The target was a PqqD family protein.

Target sequence: MRGYTMDRFDPATLIASDPEVVGCTLGDGSALLNLRTNIYYSLNEVGSFVWNAVGEPVPFAHLVERVCTQFGAPAEVVESDLTHLVRKLDAAGLVQCTLQ

Starting antibody Fv, with each chain numbered sequentially: VH: QITLKESGPTLVKPTQTLTLTCTVSGFSGPYDDDHWIRQPPGKALEWLGVINGTGIIAYNAAFMSRLTITKDNSKNQVVLTMNNMDPVDTATYYCARSNEGPDYFPYWGQGTLVTVSS VL: DIQMTQSPSSLSASVGDRVTITCKASQDISNYLAWYQQKPGKAPKLLIYDATSRHTGVPDRFSGSGYGTDFTFTISSLQPEDIATYFCQQDDEYSLTFGQGTKLEIK

Modelled complex:
Amino acid sequence: MRGYTMDRFDPATLIASDPEVVGCTLGDGSALLNLRTNIYYSLNEVGSFVWNAVGEPVPFAHLVERVCTQFGAPAEVVESDLTHLVRKLDAAGLVQCTLQ
Amino acid sequence: QITLKESGPTLVKPTQTLTLTCTVSGFSGPYDDDHWIRQPPGKALEWLGVINGTGIIAYNAAFMSRLTITKDNSKNQVVLTMNNMDPVDTATYYCARSNEGPDYFPYWGQGTLVTVSS
Amino acid sequence: DIQMTQSPSSLSASVGDRVTITCKASQDISNYLAWYQQKPGKAPKLLIYDATSRHTGVPDRFSGSGYGTDFTFTISSLQPEDIATYFCQQDDEYSLTFGQGTKLEIK
């Protein structure tokens, strides 16, 4: 996807949902609408968990820990997968990433 | 070497639901994106939607009320479901894969022509 | 949506000619543009990405240029196998649009 980088996040980077995005639960996942772009998104179970977790600003390292705990997966795999997921959400304007 | 192949019905009646399956063979990467794109006869390509390797699904706004894209990771298959088909939906339907990052398409299936006729 | 307008709609040229096709975007898309070749009954083939970069295996007679809204695709010396329809595609995430195509024929 255009508009993102595969560089690892600083563990302290704060990830938060963008206030111009409206979301709701849909089955096991979430449906999101970016009000700036009017693009509609559907998230699977893992994506929905991450979306809900970033409702308040959360450091990337804490997000990794929460996903590891929830889904019982190795930290290296989760860190890699979350880097890609969060970069895609950021590129779509769905989250804000702020380094402190 | 990556190959993509579309499968499903070639003739659909108006109001019916179309289901197409894209089977992906070979390896490219765990985060590559799979797209559905169609081409009405003699007309420009139209992007329908994408499911990315992270599980985010996005749809073209013009079709979002009628489209569902899903992925079966165990079979490496991407499924397009399009409700309430109309003769104007007659087109060749392609699946295509973009590498992680830019949204250009080095990998295309051969396409399947779907005719919607009463 | 970003609209892509190609010129010309069709073109006839002789083997060895220099061929130029243009694509205009309705808004600034930086260099986020690709060019494809499509032969009848076949899937598109990627030729150029990021406005100027040739995809692997594409002959160097194919080139692209441009930035912002105005883009140009060039075949420096037309070959018989280049008979096809050519089209551009803007590469904006989740809002992809394609040009209507330019049908290229040999005189």

All structures and binding outcomes here came from computational predictions, and none was measured.

## Mutant 1: heavy Y31F/light Y32D

Heavy Tyr31 hydrogen-bonded to target Ser80 and Asp81 and lay against Asp81 and His84, while light Tyr32 rested on target Arg2. With Phe and Asp in their respective places, the mutant ranked far lower than the starting design, which remained the reference. No reliable complex was predicted. Losing the heavy Tyr31 hydroxyl was a plausible cause, though the swaps were not separated.

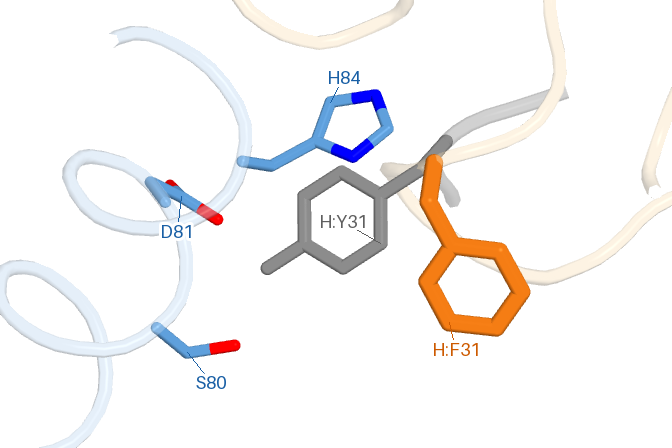
Heavy Y31F, with the old side chain in gray, the new one in orange, and target Ser80, Asp81 and His84 in blue. Only one of the repeated predictions is pictured each time, with dashes for its possible hydrogen bonds; the text counts only contacts that most of the models share.

## Mutant 2: heavy Y31W

A single swap put Trp in place of heavy Tyr31, beside target Ser80, Asp81 and His84. Predicted binding was much weaker, and the antibody's placement became uncertain. In this background, the larger ring may have been unable to replace the tyrosine's hydrogen bonds.

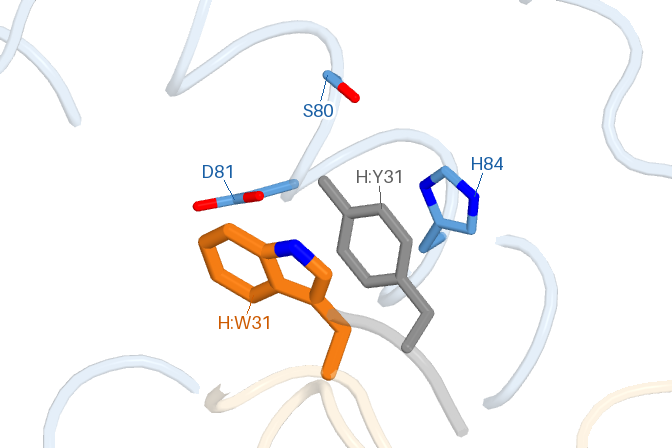
Heavy Y31W overlaid on the reference pose, with target Ser80, Asp81 and His84.

## Mutant 3: heavy D33S

Heavy Asp33, which formed a salt bridge with target Lys88, became Ser. The swap was predicted to be strongly deleterious. No dependable binding mode emerged, probably because a short, uncharged side chain could not balance the lysine's positive charge.

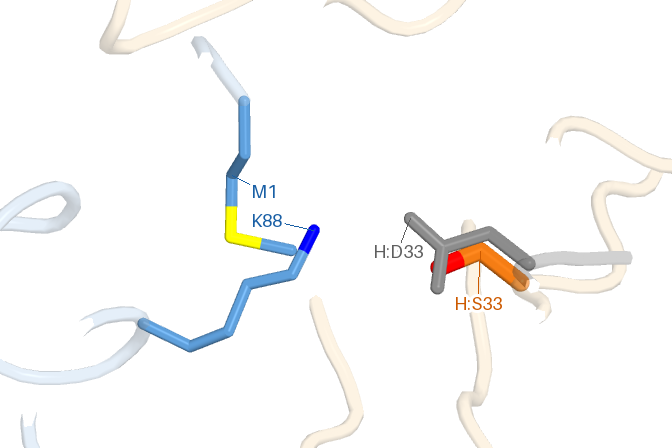
Heavy D33S with target Met1 and Lys88.

## Mutant 4: heavy D33N

Asn kept the approximate shape of heavy Asp33 while removing the charge facing target Lys88. The mutant ranked far lower and could not be placed with confidence. The failure of so close an analogue suggested that the charge itself mattered.

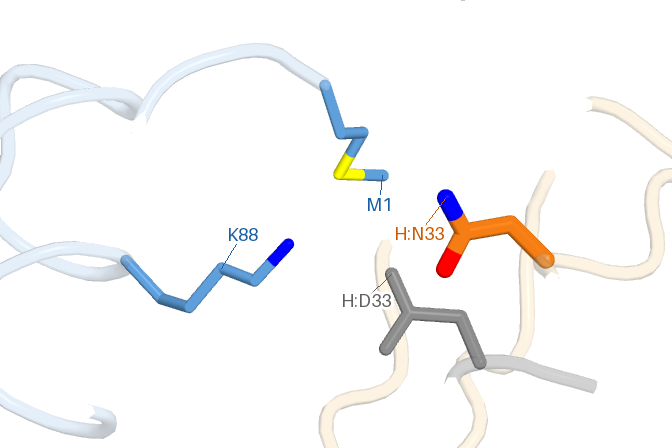
Heavy D33N with target Met1 and Lys88.

## Mutant 5: heavy D33L/D103E

Leu replaced heavy Asp33, the partner of target Lys88, and Glu replaced heavy Asp103, which contacted target Met1. This mutant was predicted to bind far worse. Its interface was too uncertain to read, but the missing salt bridge seemed explanation enough, leaving the effect of Glu103 unknown.

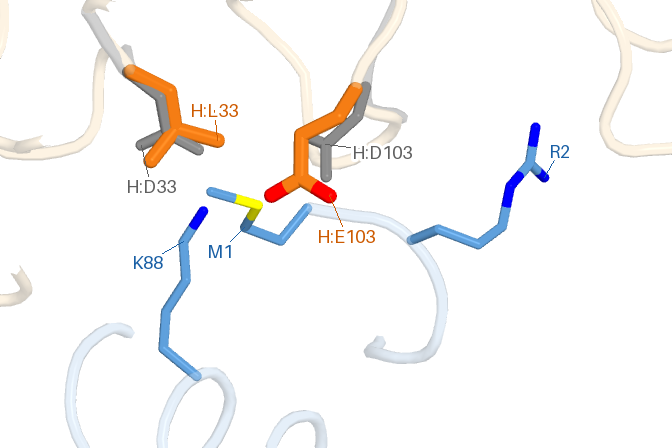
Heavy D33L/D103E overlaid on the reference pose, with target Met1, Arg2 and Lys88.

## Mutant 6: heavy Y31F/light Y32F

Two tyrosines lost their hydroxyls: heavy Tyr31, hydrogen-bonded to target Ser80 and Asp81, and light Tyr32, against target Arg2. Predicted binding was much weaker, with no trustworthy complex. Phe31 was shared with the first mutant, again suggesting a cost for removing its hydrogen bonds.

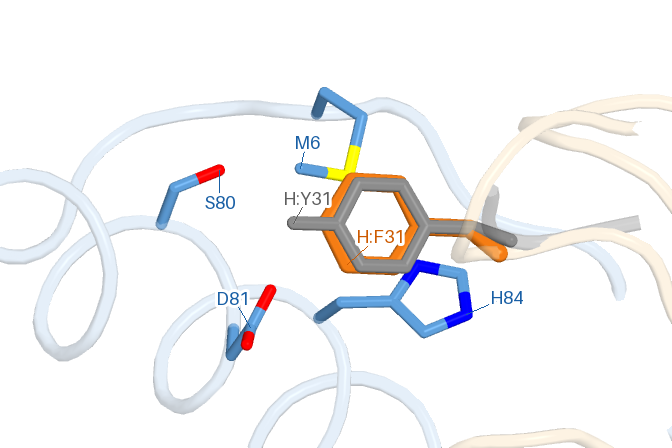
Heavy Y31F with target Met6, Ser80, Asp81 and His84.

## Mutant 7: heavy P102A/light Y32D

Heavy Pro102, which grazed target Met1, became Ala, and light Tyr32, on target Arg2, became Asp. The pair was predicted to be neutral and was not kept. Neither new residue held a consistent target contact. The light Tyr32 ring thus appeared dispensable, adding to the suspicion that heavy Y31F had undermined the first mutant.

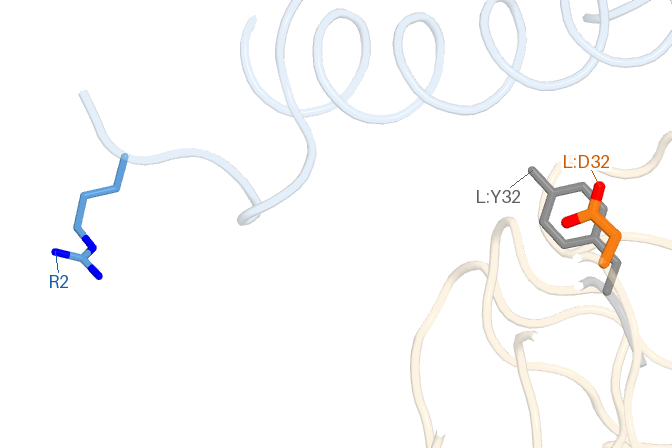
Light Y32D with target Arg2.

## Mutant 8: heavy I56L/G101A

Heavy Ile56 sat among target Leu43, Leu85, Lys88 and Leu89, and heavy Gly101 shared a backbone hydrogen bond with target Met1. Swapping them for Leu and Ala left predicted binding about the same, and the reference stood. Leu56 traded Leu85 for target Tyr41, while Ala101 lost the hydrogen bond and only brushed target Tyr4 and Lys88. The largely hydrophobic patch seemed to accept either branched aliphatic residue.

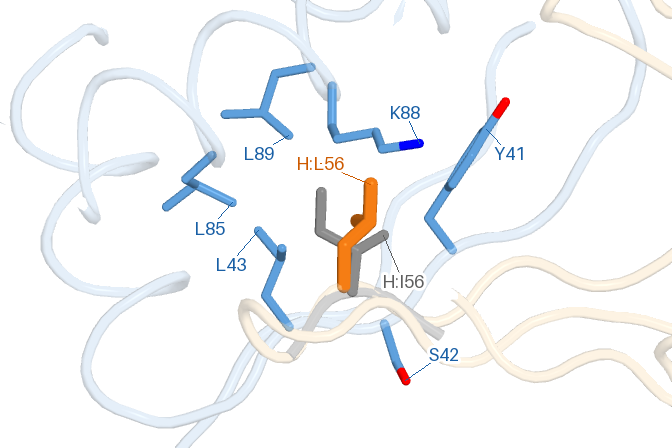
Heavy I56L with target Tyr41, Ser42, Leu43, Leu85, Lys88 and Leu89.

## Mutant 9: heavy N52D

Heavy Asn52, lying against target Lys88, became Asp. The swap was predicted to be beneficial, and this mutant became the reference. Asp52 kept the contact and added a salt bridge, so the gain probably came from a second negative charge beside the lysine already paired with heavy Asp33.

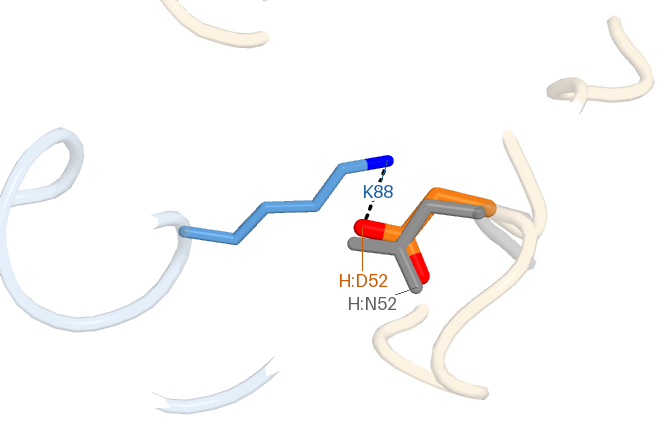
Heavy N52D with target Lys88.

## Mutant 10: heavy I56Y/light Y94I

Tyr replaced heavy Ile56 in the target's leucine patch, and Ile replaced light Tyr94, which touched target Met1, Tyr41 and Ala92. The mutant ranked lower. Tyr56 met target Tyr41 and Lys88 but none of the three leucines, and Ile94 met target Ile39 and Tyr41. A new backbone hydrogen bond joined heavy Gly55 to target Asn44. The lost leucine packing may have outweighed it, although either swap could have contributed.

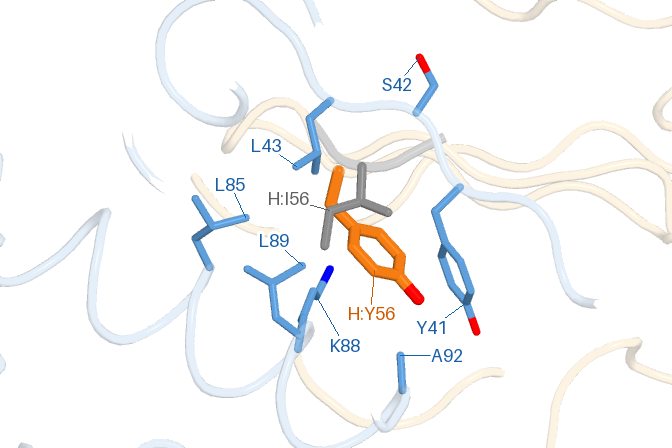
Heavy I56Y with target Tyr41, Ser42, Leu43, Leu85, Lys88, Leu89 and Ala92.

## Mutant 11: heavy D52A/P102E

Heavy Asp52, salt-bridged to target Lys88, became Ala, and heavy Pro102, in marginal contact with target Met1 and Arg2, became Glu. Predicted binding was stronger, and both swaps entered the reference. Ala52 still touched Lys88 without the salt bridge, Glu102 only skimmed Arg2, and light Tyr94 lost contact with target Tyr41. These contacts did not explain the gain, but the second salt bridge was evidently not essential.

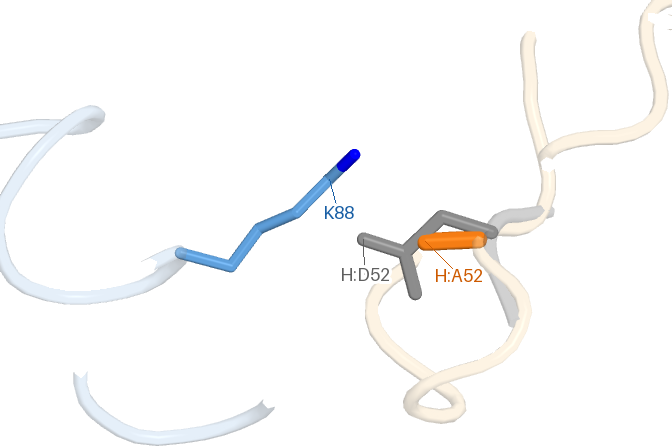
Heavy D52A with target Lys88.

## Mutant 12: heavy A58Y/light Y32Q

Heavy Ala58, against target Tyr41, was enlarged to Tyr, while light Tyr32, against target Arg2, became Gln. The mutant was predicted to bind far worse and had no well-defined placement. Since light position 32 had tolerated a swap before, crowding at heavy position 58 seemed the likelier cause.

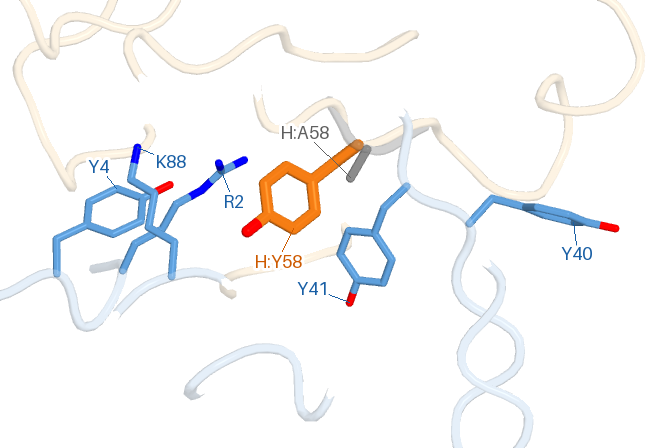
Heavy A58Y with target Arg2, Tyr4, Tyr40, Tyr41 and Lys88.

## Mutant 13: heavy Y31W/light S95P

Trp replaced heavy Tyr31, which hydrogen-bonded to target Ser80 and Asp81 and leaned on His84. Pro replaced light Ser95, which had no persistent target contact. The mutant ranked higher and became the reference.

Trp31 lay against Asp81 and His84 and hydrogen-bonded to His84, while Pro95 lightly touched target Ile39. Heavy Ala52 lost contact with target Lys88, and heavy Gly101 lost a backbone hydrogen bond to target Arg2. Because Y31W alone had ranked far lower in the starting design, its effect probably depended on light Pro95, which may have stiffened its loop, or on the inherited heavy Ala52 and Glu102.

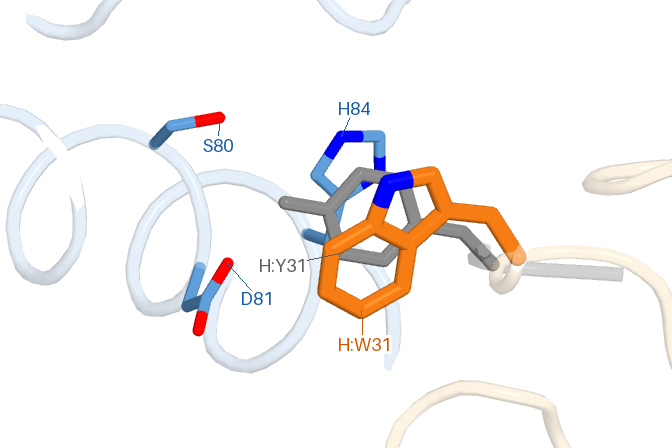
Heavy Y31W with target Ser80, Asp81 and His84.

## Mutant 14: heavy I57Y/light Y94F

Heavy Ile57, which touched target Ser42 and hydrogen-bonded to it backbone to backbone, became Tyr. Light Tyr94, on target Ile39, became Phe. Together they were predicted to be strongly deleterious, and no reliable interface was obtained. A bulky ring may have disturbed the backbone pairing, but a role for the missing light-chain hydroxyl could not be excluded.

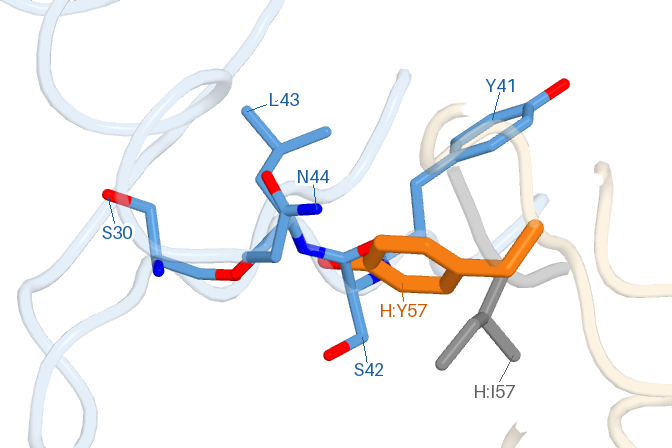
Heavy I57Y overlaid on the reference pose, with target Ser30, Tyr41, Ser42, Leu43 and Asn44.

## Mutant 15: heavy G55L

Heavy Gly55, in faint contact with target Ser42 and Asn44, became Leu. The mutant ranked far lower. Leu55 reached target Leu85, but heavy Thr54 came away from target His84 and Leu85, and heavy Trp31 lost its hydrogen bond to His84. The added bulk probably displaced its neighbours or disfavored a turn that suited glycine.

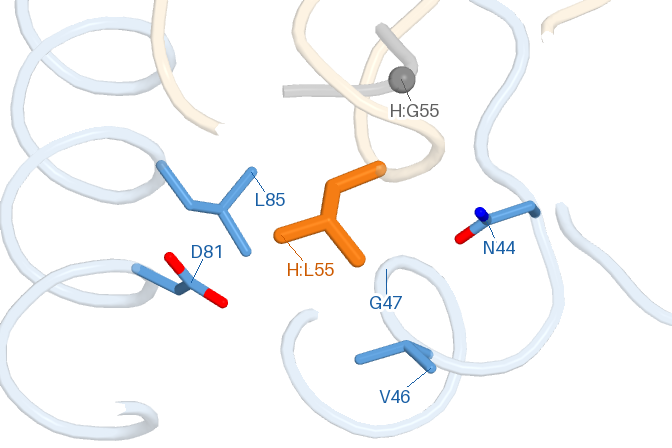
Heavy G55L with target Asn44, Val46, Gly47, Asp81 and Leu85.

## Mutant 16: heavy W31S

Heavy Trp31, which covered target Asp81 and His84 and hydrogen-bonded to the latter, became Ser. Predicted binding was much weaker, with no convincing complex. Despite its hydroxyl, serine was probably too short to engage the helix as Tyr or Trp had.

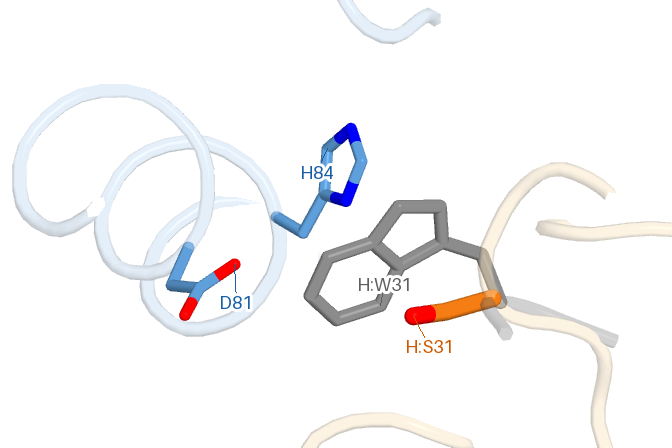
Heavy W31S with target Asp81 and His84.

## Final design and target preferences

The best design was mutant 13, which carried heavy Y31W/N52A/P102E and light S95P relative to the start. It ranked far higher than the starting design and had a confidently predicted interface.

Final sequence: VH: QITLKESGPTLVKPTQTLTLTCTVSGFSGPWDDDHWIRQPPGKALEWLGVIAGTGIIAYNAAFMSRLTITKDNSKNQVVLTMNNMDPVDTATYYCARSNEGEDYFPYWGQGTLVTVSS VL: DIQMTQSPSSLSASVGDRVTITCKASQDISNYLAWYQQKPGKAPKLLIYDATSRHTGVPDRFSGSGYGTDFTFTISSLQPEDIATYFCQQDDEYPLTFGQGTKLEIK

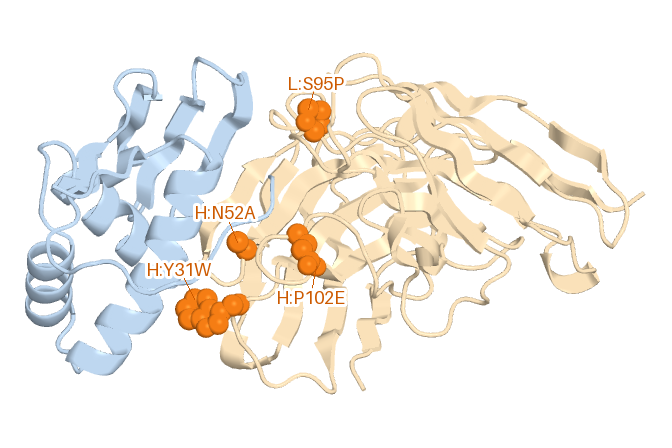
The final complex, with the target in pale blue, the antibody in pale orange, and side chains that differ from the start as orange spheres.

Along the target's helix, the predictions favored a negative charge at heavy position 33 to pair with Lys88, and a hydrogen-bonding aromatic at heavy position 31 beside Asp81 and His84: Tyr at first, and Trp only in the final background. Heavy position 56 suited Ile, and apparently Leu, against the patch around target Leu43 and Leu89. Heavy Thr54 and Glu100 also contacted target His84 but were never varied.

Along the target's strand, heavy Ile57 and Tyr59 made backbone hydrogen bonds with Ser42 and Tyr40, respectively, and the predictions favored keeping the neighbouring heavy Gly55 and probably Ala58 small. Heavy positions 52 and 102 and light position 32 had more room for change.

The predictions argued against neutralizing heavy Asp33, shrinking heavy position 31 to Ser, or putting Leu at heavy position 55. Phe at heavy position 31 and Tyr at heavy positions 56 to 58 also looked unfavorable, although each was seen only alongside another swap.